# Reading a nanobody interface, replacement by replacement

The target is multifunctional methyltransferase subunit TRM112-like protein, from Protostomia.

Target sequence: MKLLTHNMLTSNIIKGVTKGFPLKIVAKKVEVKEVDYNAAFIIKTLSRVDWPALHQAAIEVGHGEELPDELGEDFKENDTLLKKIHNALLQVEVIDGDLVCPESGRTFPISNGIPNMLLLEHEVGN

Starting nanobody, numbered sequentially along the chain: QVQLVESGGGSVQAGGSLRLSCVASGDIFSLYYMGWFRQAPGKEREGVAALFPLVGDAYYADSVKGRFTVSLDNAKNTVYLQMNSLKPEDTALYYCAANGEFKIRALLEEDFGYWGQGTQVTVSA

Backbone model:
């Protein structure tokens, strides 16, 4: 699971859950895989990303020291920072672990880099 | 606003192949998820495949795994559904769908805000 994917995922489909973001990451295996750098893509994507959630996710997977607590307005001019963000968003992958709903405690496994958002039919209905 | 237009439906014999196309137009830079749904006569609409264009991840219904492939052509703003080894049970109206919101709840019909008109696929025995 890439951390960009993590920033998109919620557990709000679970019955009675309204604050299912960000999901807690319990990482068992983390890898860094090469992805071609594209500064324009990173800048565009950051307009949609919840930065506090990305920063916390990076901490939970052992890559938080590379990211600032807050994203400054001048981030587009900082090539070193953009490369660190590229690494965190796209190159850091949780291969095995769990995602945990912060409200209900429901756990979703990550296997071979793919989060299983498996729900029983009776759990759907928000 | 986003508009989705499906094409490539038709009639084919069992074991045949078809490729569906979905062309997106309008505010396409707000699309984060694209998918294919189908509705057989007398059945509820079901998810077939979904694509996360930003990360390249794809998801498939168990009934189509290994037979169907979803792909994206960014230059044409087009999502494809390649359907191989078609069965009579694959006969349905196929819809292209997209979500304009960054967050998802699950890859269910409710997560998709934009819909095409559908394209008919008919597979004869």
């Amino acid at each position: 699971m890439k951390l960009l994917t993590h920033n998109m995922l919620t557990s709000n489909i679970i019955k009675g859950v309204t604050k299912g973001f960000p999901l807690k990451i319990v990482a068992k295996k983390v890898e860094v895989k090469e992805v071609d750098y594209n500064a324009a893509f990173i800048i565009k994507t950051l307009s949609r990303v919840d930065w506090p959630a990305l920063h916390q996710a990076a901490i939970e997977v052992g890559h938080g020291e590379e990211l600032p607590d807050e994203l400054g307005e001048d981030f587009k001019e900082n090539d070193t920072l953009l490369k660190k963000i590229h690494n965190a968003l796209l190159q850091v992958e949780v291969i095995d672990g769990d995602l945990v709903c912060p409200e209900s405690g429901r756990t979703f496994p990550i296997s071979n880099g793919i989060p299983n958002m498996l729900l029983l039919e009776h759990e759907v209905g928000n | 606003q986003v508009q989705l237009v499906e094409s490539g439906g038709g009639s084919v014999q069992a074991g045949g192949s078809l490729r569906l196309s979905c062309v997106a137009s309008g505010d396409i830079f707000s699309l984060y998820y694209m998918g294919w749904f189908r509705q057989a006569p007398g059945k509820e609409r079901e998810g077939v495949a979904a694509l996360f264009p930003l990360v390249g991840d794809a998801y498939y219904a168990d009934s189509v795994k290994g037979r169907f492939t979803v792909s994206l052509d960014n230059a044409k703003n087009t999502v494809y559904l390649q359907m191989n080894s078609l069965k009579p049970e694959d006969t349905a109206l196929y819809y292209c769908a997209a979500n304009g919101e960054f967050k998802i709840r699950a890859l269910l019909e409710e997560d998709f805000g934009y819909w095409g008109q559908g394209t008919q696929v008919t597979v004869s025995a």

All structures and binding changes described here are computed predictions, not experimental observations.

## Trial 1

How does a variant carrying K103R and D111E compare with the starting nanobody? It is predicted to perform better and becomes the parent, the design on which further replacements are made.

In the binder's CDR3 loop, Arg103 keeps lysine's hydrogen bonds to target Asn7 and still rests against Met8, Thr10 and Phe21. Glu111, like the aspartate before it, makes no lasting contact. Binder Tyr33 gains a hydrogen bond to the target's Met8 backbone, which may help, but neither replacement can be credited alone.

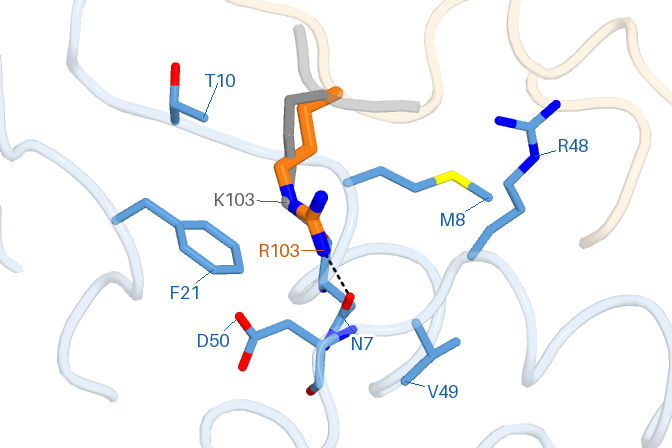
K103R near target Asn7, Met8, Phe21 and Arg48, with the old side chain gray, the new one orange and target residues blue. In every panel, a dashed line is a polar contact in that particular model; the text follows the consensus of the predictions, so the two can differ.

## Trial 2

What do Y32H and Y59W do to binding? Predicted binding weakens, so the parent stays.

In CDR1, His32 preserves tyrosine's contacts with target Met8 and Arg48. In CDR2, the bulkier Trp59 trades target Ile114, Pro115 and Leu118 for Leu9 and Met117. Binder Tyr33 also loses its hold on target Met8, so the rearrangement may cost more than it returns.

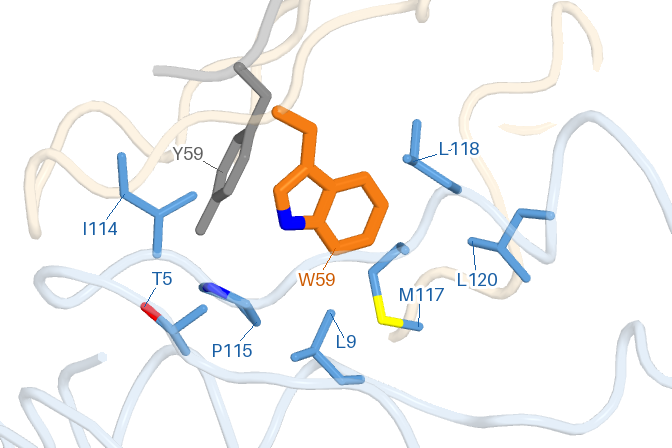
Y59W with target Leu9, Ile114, Pro115, Met117 and Leu118.

## Trial 3

Do D57M and F102L favor binding or disfavor it? They strongly disfavor it in the prediction, which finds no reliable pose, and both are dropped.

The parent's Asp57 only grazes target Thr5, whereas its Phe102 lies against Leu4, Asn7, Met8, Arg48 and Val49. A smaller leucine may fill that site poorly, though the methionine could also be responsible.

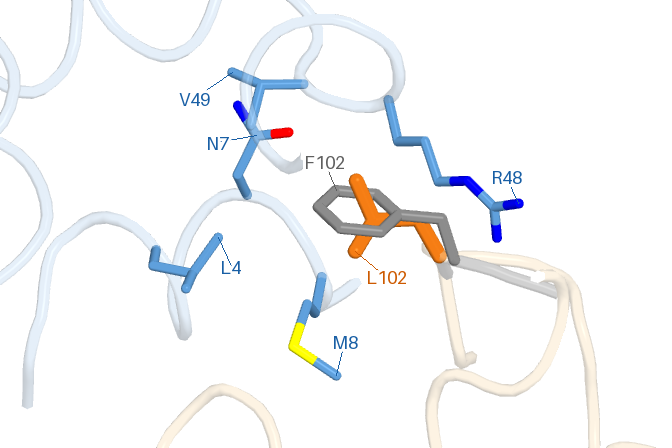
F102L with target Leu4, Asn7, Met8, Arg48 and Val49.

## Trial 4

Which way does L108I move binding? Predicted binding improves, and this variant becomes the parent.

The binder's Leu108, in CDR3, rests on target Val124, while isoleucine merely brushes target Ile13. Binder Leu54 also loses contact with target Met8. These contacts do not explain the gain.

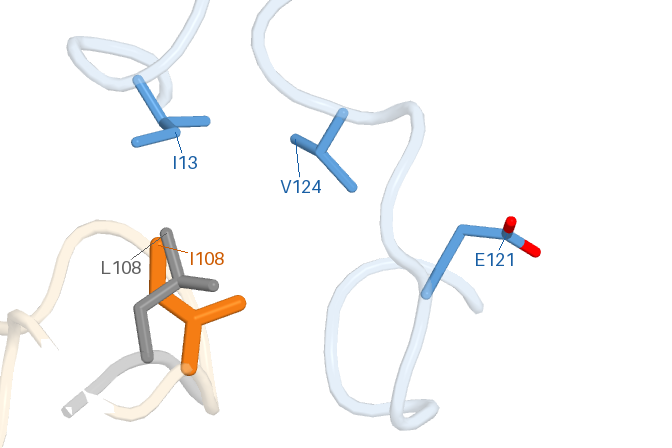
L108I with target Ile13, Glu121 and Val124.

## Trial 5

Are Y59W, R103S and L107K together enhancing, neutral or detrimental? They are predicted to be severely detrimental, leaving no trustworthy pose, and the parent is retained.

In this parent, Arg103 hydrogen-bonds to target Asn7 and the Arg48 backbone, a span serine is probably too short to cover. Lys107 puts a charge where leucine meets the target's greasy Leu118 and Leu120, and Trp59 enlarges a residue lying against target Ile114 and Leu118. Any of the three could contribute.

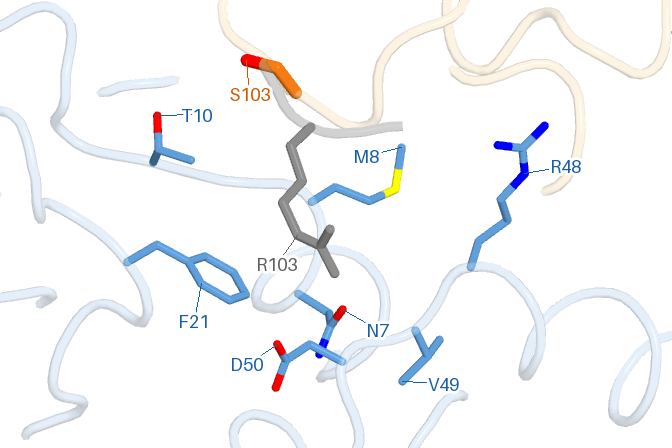
R103S, laid onto the parent's pose, with target Asn7, Met8, Phe21 and Arg48.

## Trial 6

Do I28T, E101N and R105F make the nanobody stickier? No, it is predicted to be much less sticky, and none is kept.

Binder positions 28 and 101 have no stable target contact before or after. In CDR3, Arg105 touches target Asn12 and Ile13, while Phe105 reaches Ser11, Ile13, Phe108, Met117 and Leu119. That looks attractive, but binder Phe52 and Tyr59 lose target Leu118, and binder Glu44 approaches the like-charged target Glu121.

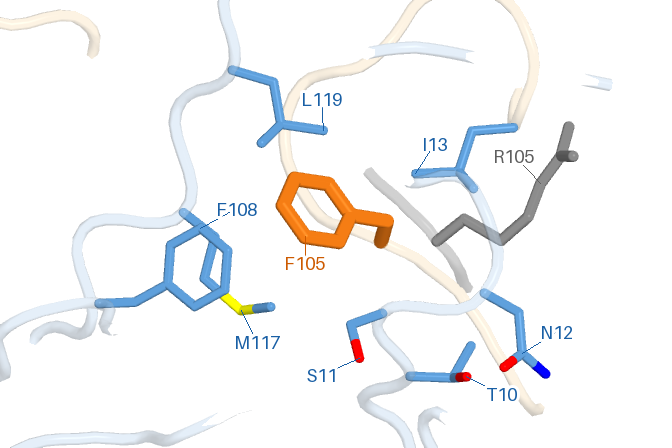
R105F with target Asn12, Ile13, Phe108, Met117 and Leu119.

## Trial 7

How does R105F alone compare with the parent? It is predicted to perform far worse and is set aside.

The ring again reaches the target's hydrophobic patch of Ile13, Phe108, Met117 and Leu119, while binder Phe102 loses target Asn7 and binder Arg103 loses target Thr10. This replacement is thus enough to cause a large predicted loss. The contacts do not clearly say why; perhaps this loop cannot seat the ring comfortably.

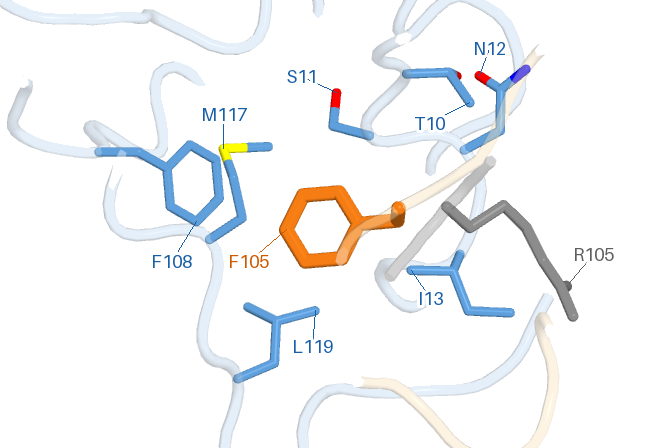
R105F with target Thr10, Ile13, Phe108, Met117 and Leu119.

## Trial 8

What follows for binding when R105F is paired with E110R? Binding is computed to be weaker than the parent's, so the parent remains.

The pose shifts, with Phe105 on the same patch. Binder Glu110 has no steady partner, but the longer Arg110 touches target Ile13 and Val124 and hydrogen-bonds to Asn126 and the Gly125 backbone. The deficit is smaller than with R105F alone, suggesting that this grip on the end of the target chain partly compensates.

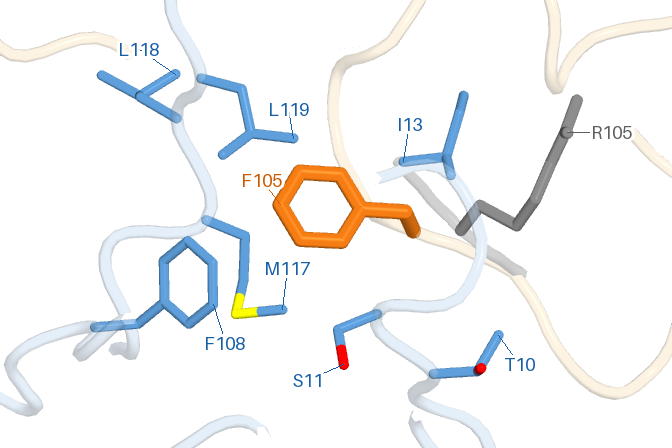
R105F with target Ile13, Phe108, Met117, Leu118 and Leu119.

## Trial 9

Does combining R105F, A106P and E110R favor binding? It does in the prediction, and all three enter the parent.

The pose again shifts. Where binder Ala106 has no lasting contact, Pro106 nestles against target Leu9 and Met117. Phe105 adds target Leu118 to its hydrophobic patch, and Arg110 bonds to the target's Gly125 backbone.

Only the proline distinguishes this variant from the previous one, so in this setting it turns a loss into a gain. Proline restricts the backbone and may hold CDR3 in a shape that suits the neighboring ring.

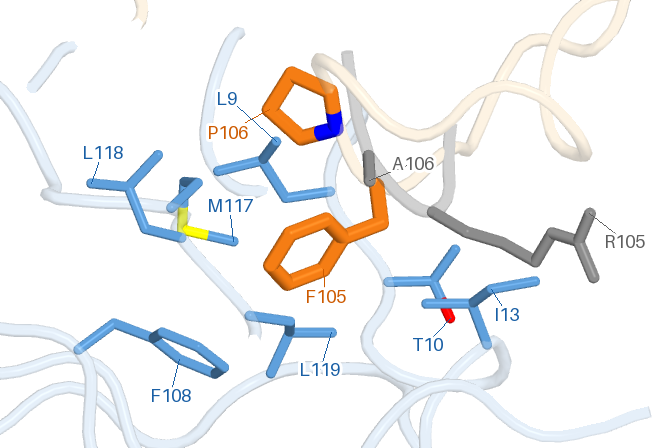
R105F and A106P with target Leu9, Ile13, Phe108, Met117 and Leu118.

## Trial 10

In which direction do Y33R, Y59G and R103K shift binding? Predicted binding deteriorates sharply, and the parent stands.

Arg33 loses tyrosine's packing and hydrogen bond at target Met8. Gly59, with no side chain, gives up target Pro115 and Met117 and just skims Ile114. Lys103 keeps arginine's packing but not its hydrogen bonds to target Asn7 and Arg48. With three sites depleted together, the blame cannot be divided.

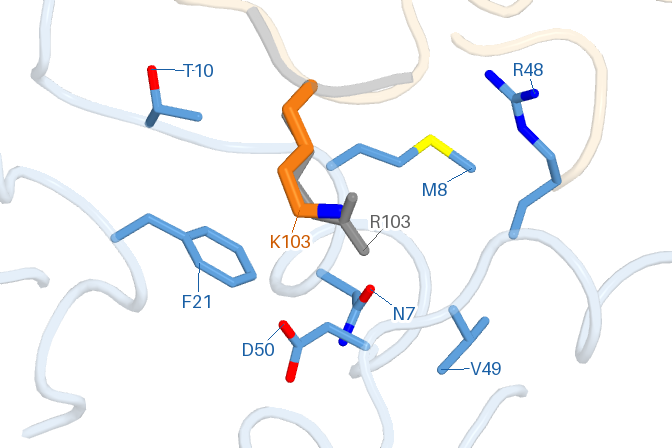
R103K with target Asn7, Met8, Thr10, Phe21 and Arg48.

## Trial 11

Would you class A58T, N99S and G100S as enhancing, neutral or detrimental? They are predicted to be enhancing, and the variant becomes the parent.

None of the original residues touches the target steadily. Afterward, Thr58 in CDR2 only grazes target Ile114, and the two CDR3 serines make no lasting contact. An effect on loop shape is possible, but the contacts leave the gain unexplained.

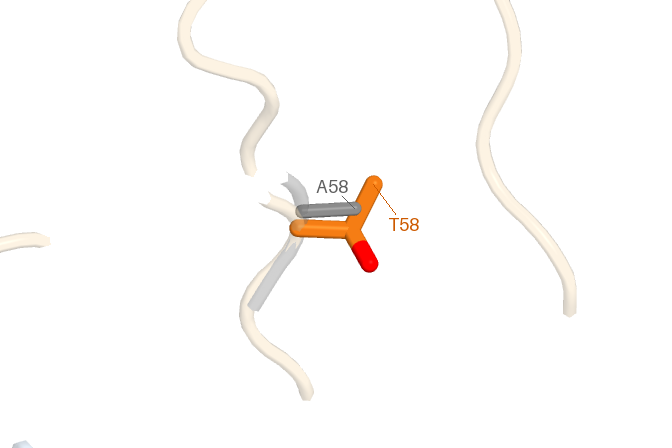
A58T, with no target residue close enough to be drawn.

## Trial 12

Does F29D make the binder stickier? No, it is predicted to be about equally sticky, and the parent is kept.

Neither residue at this CDR1 position engages the target, which probably explains why so drastic a chemical change matters so little. Binder Arg110 loses its packing against target Asn126 without evident cost.

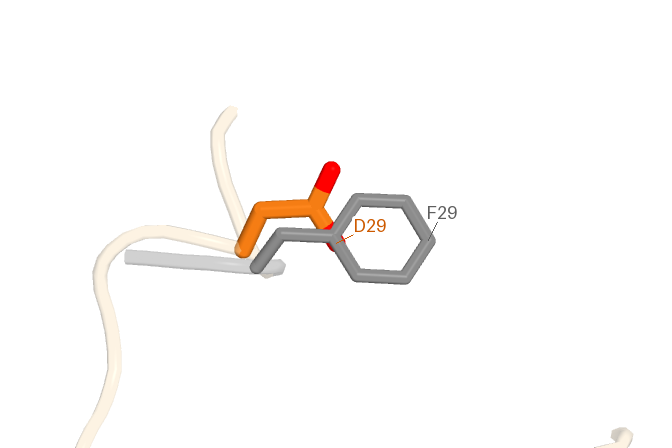
F29D, with no target residue near enough to show.

## Trial 13

How does a variant with R103K, P106L and E111D measure up to the parent? It is expected to perform far worse and is discarded.

Lys103 again lacks arginine's hydrogen bonds to target Asn7 and Arg48. Leu106 keeps target Met117 but loses Leu9, along with proline's backbone restraint. Asp111 gives up glutamate's faint contacts with target Thr10 and Ile13. The first two changes seem the likelier causes, though neither is isolated.

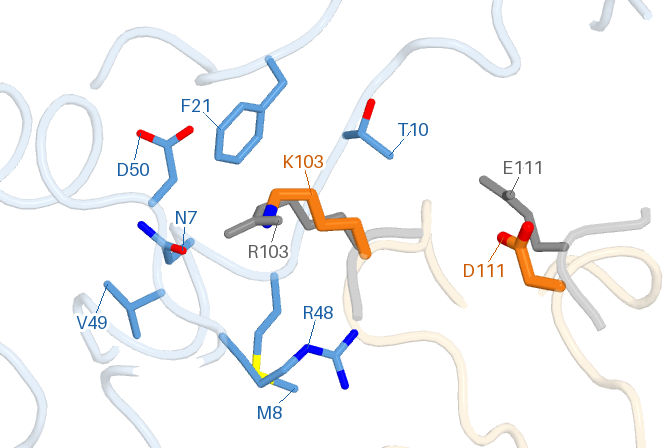
R103K and E111D, with target Asn7, Met8, Thr10, Phe21 and Arg48.

## Trial 14

What consequence do R103G and R110E have for binding? Predicted binding becomes much weaker, with no dependable pose, so the parent is unchanged.

Glycine removes the side chain that links target Asn7, Met8, Phe21 and Arg48. Glutamate reverses the charge at binder position 110 and cannot donate arginine's hydrogen bonds to the target's Gly125 and Asn126 backbone. Two anchors are probably lost at once.

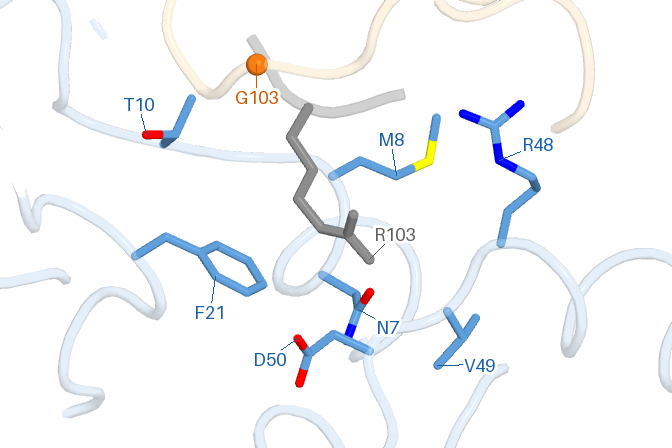
R103G, placed on the parent's pose, with target Asn7, Met8, Phe21 and Arg48.

## Trial 15

Does E109P favor binding or disfavor it? Neither, the prediction suggests, and it is not adopted.

This CDR3 position has no steady target contact as glutamate or proline, although binder Phe52 loses target Met8. Unlike Pro106, this proline adds no packing, so proline's value appears to depend on its location.

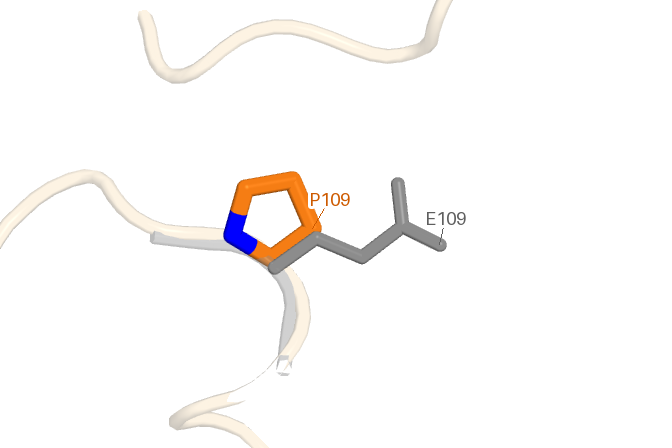
E109P, with no target residue within drawing distance.

## Trial 16

Does V55T move binding up or down? No clear change is predicted, and valine stays.

Threonine has nearly the same shape and preserves this CDR2 position's contact with target Leu4. A hydrogen bond involving its backbone forms with target Lys2, but brings no evident advantage.

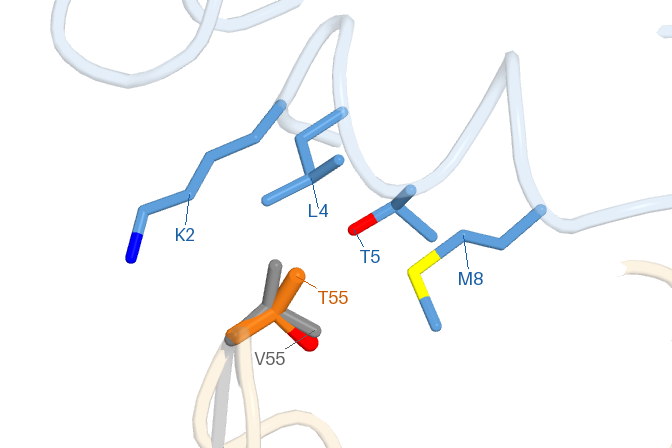
V55T with target Lys2, Leu4, Thr5 and Met8.

## Trial 17

Is F105L enhancing, neutral or detrimental to affinity? It is predicted to be detrimental, so phenylalanine remains.

Leucine retains target Ile13, Phe108, Met117 and Leu119 but loses Leu118, and binder Phe102 slips off target Val49. With Pro106 and Arg110 present, the larger ring seems to fill the patch better.

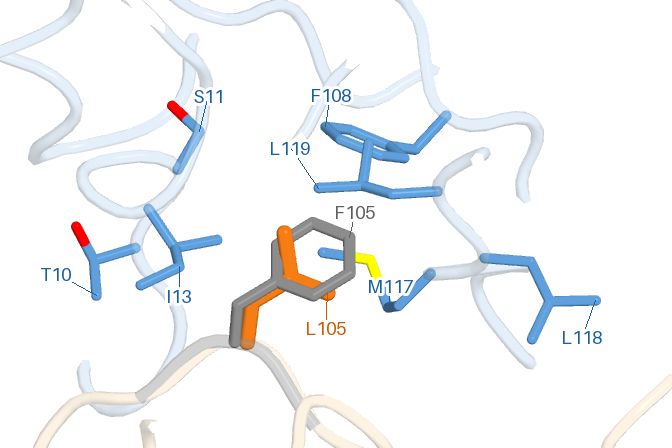
F105L with target Ile13, Phe108, Met117, Leu118 and Leu119.

## What this target wants from a binder

The best design comes from trial 11 and carries A58T, N99S, G100S, K103R, R105F, A106P, L108I, E110R and D111E. It is predicted to bind far better than the starting nanobody, with a confidently modelled interface.

Final sequence: QVQLVESGGGSVQAGGSLRLSCVASGDIFSLYYMGWFRQAPGKEREGVAALFPLVGDTYYADSVKGRFTVSLDNAKNTVYLQMNSLKPEDTALYYCAASSEFRIFPLIEREFGYWGQGTQVTVSA

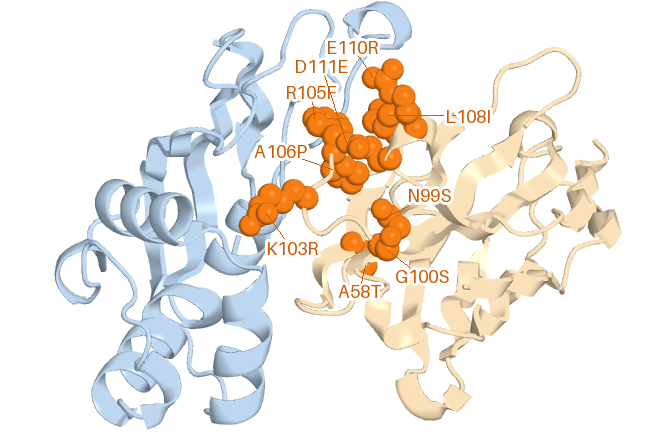
The final complex, with the target pale blue, the binder pale orange and side chains that differ from the start as orange spheres.

The predictions favor an interface led by CDR3. Binder Phe102 covers target Met8, Arg48 and Val49, Arg103 supplies a long hydrogen-bond donor to target Asn7 and Arg48, and Ile104 pairs its backbone with target Met8 and Thr10. An aromatic Phe105 suits the target's patch around Phe108 and Met117 when accompanied by a rigid Pro106 and an Arg110 that reaches target Gly125 and Asn126. Isoleucine is preferred to leucine at binder position 108.

Around this core, the favored design keeps aromatic Tyr32 and Tyr33 on target Met8, Phe52 on target Met8 and Leu9, and Tyr59 on target Pro115 and Met117. Binder positions 29, 55 and 109 tolerate the replacements tried.

The predictions argue against introducing Phe105 without its partners or shrinking it to leucine. They also disfavor variants that shorten Phe102 or Arg103 or replace Tyr59, although those changes are only tested alongside others.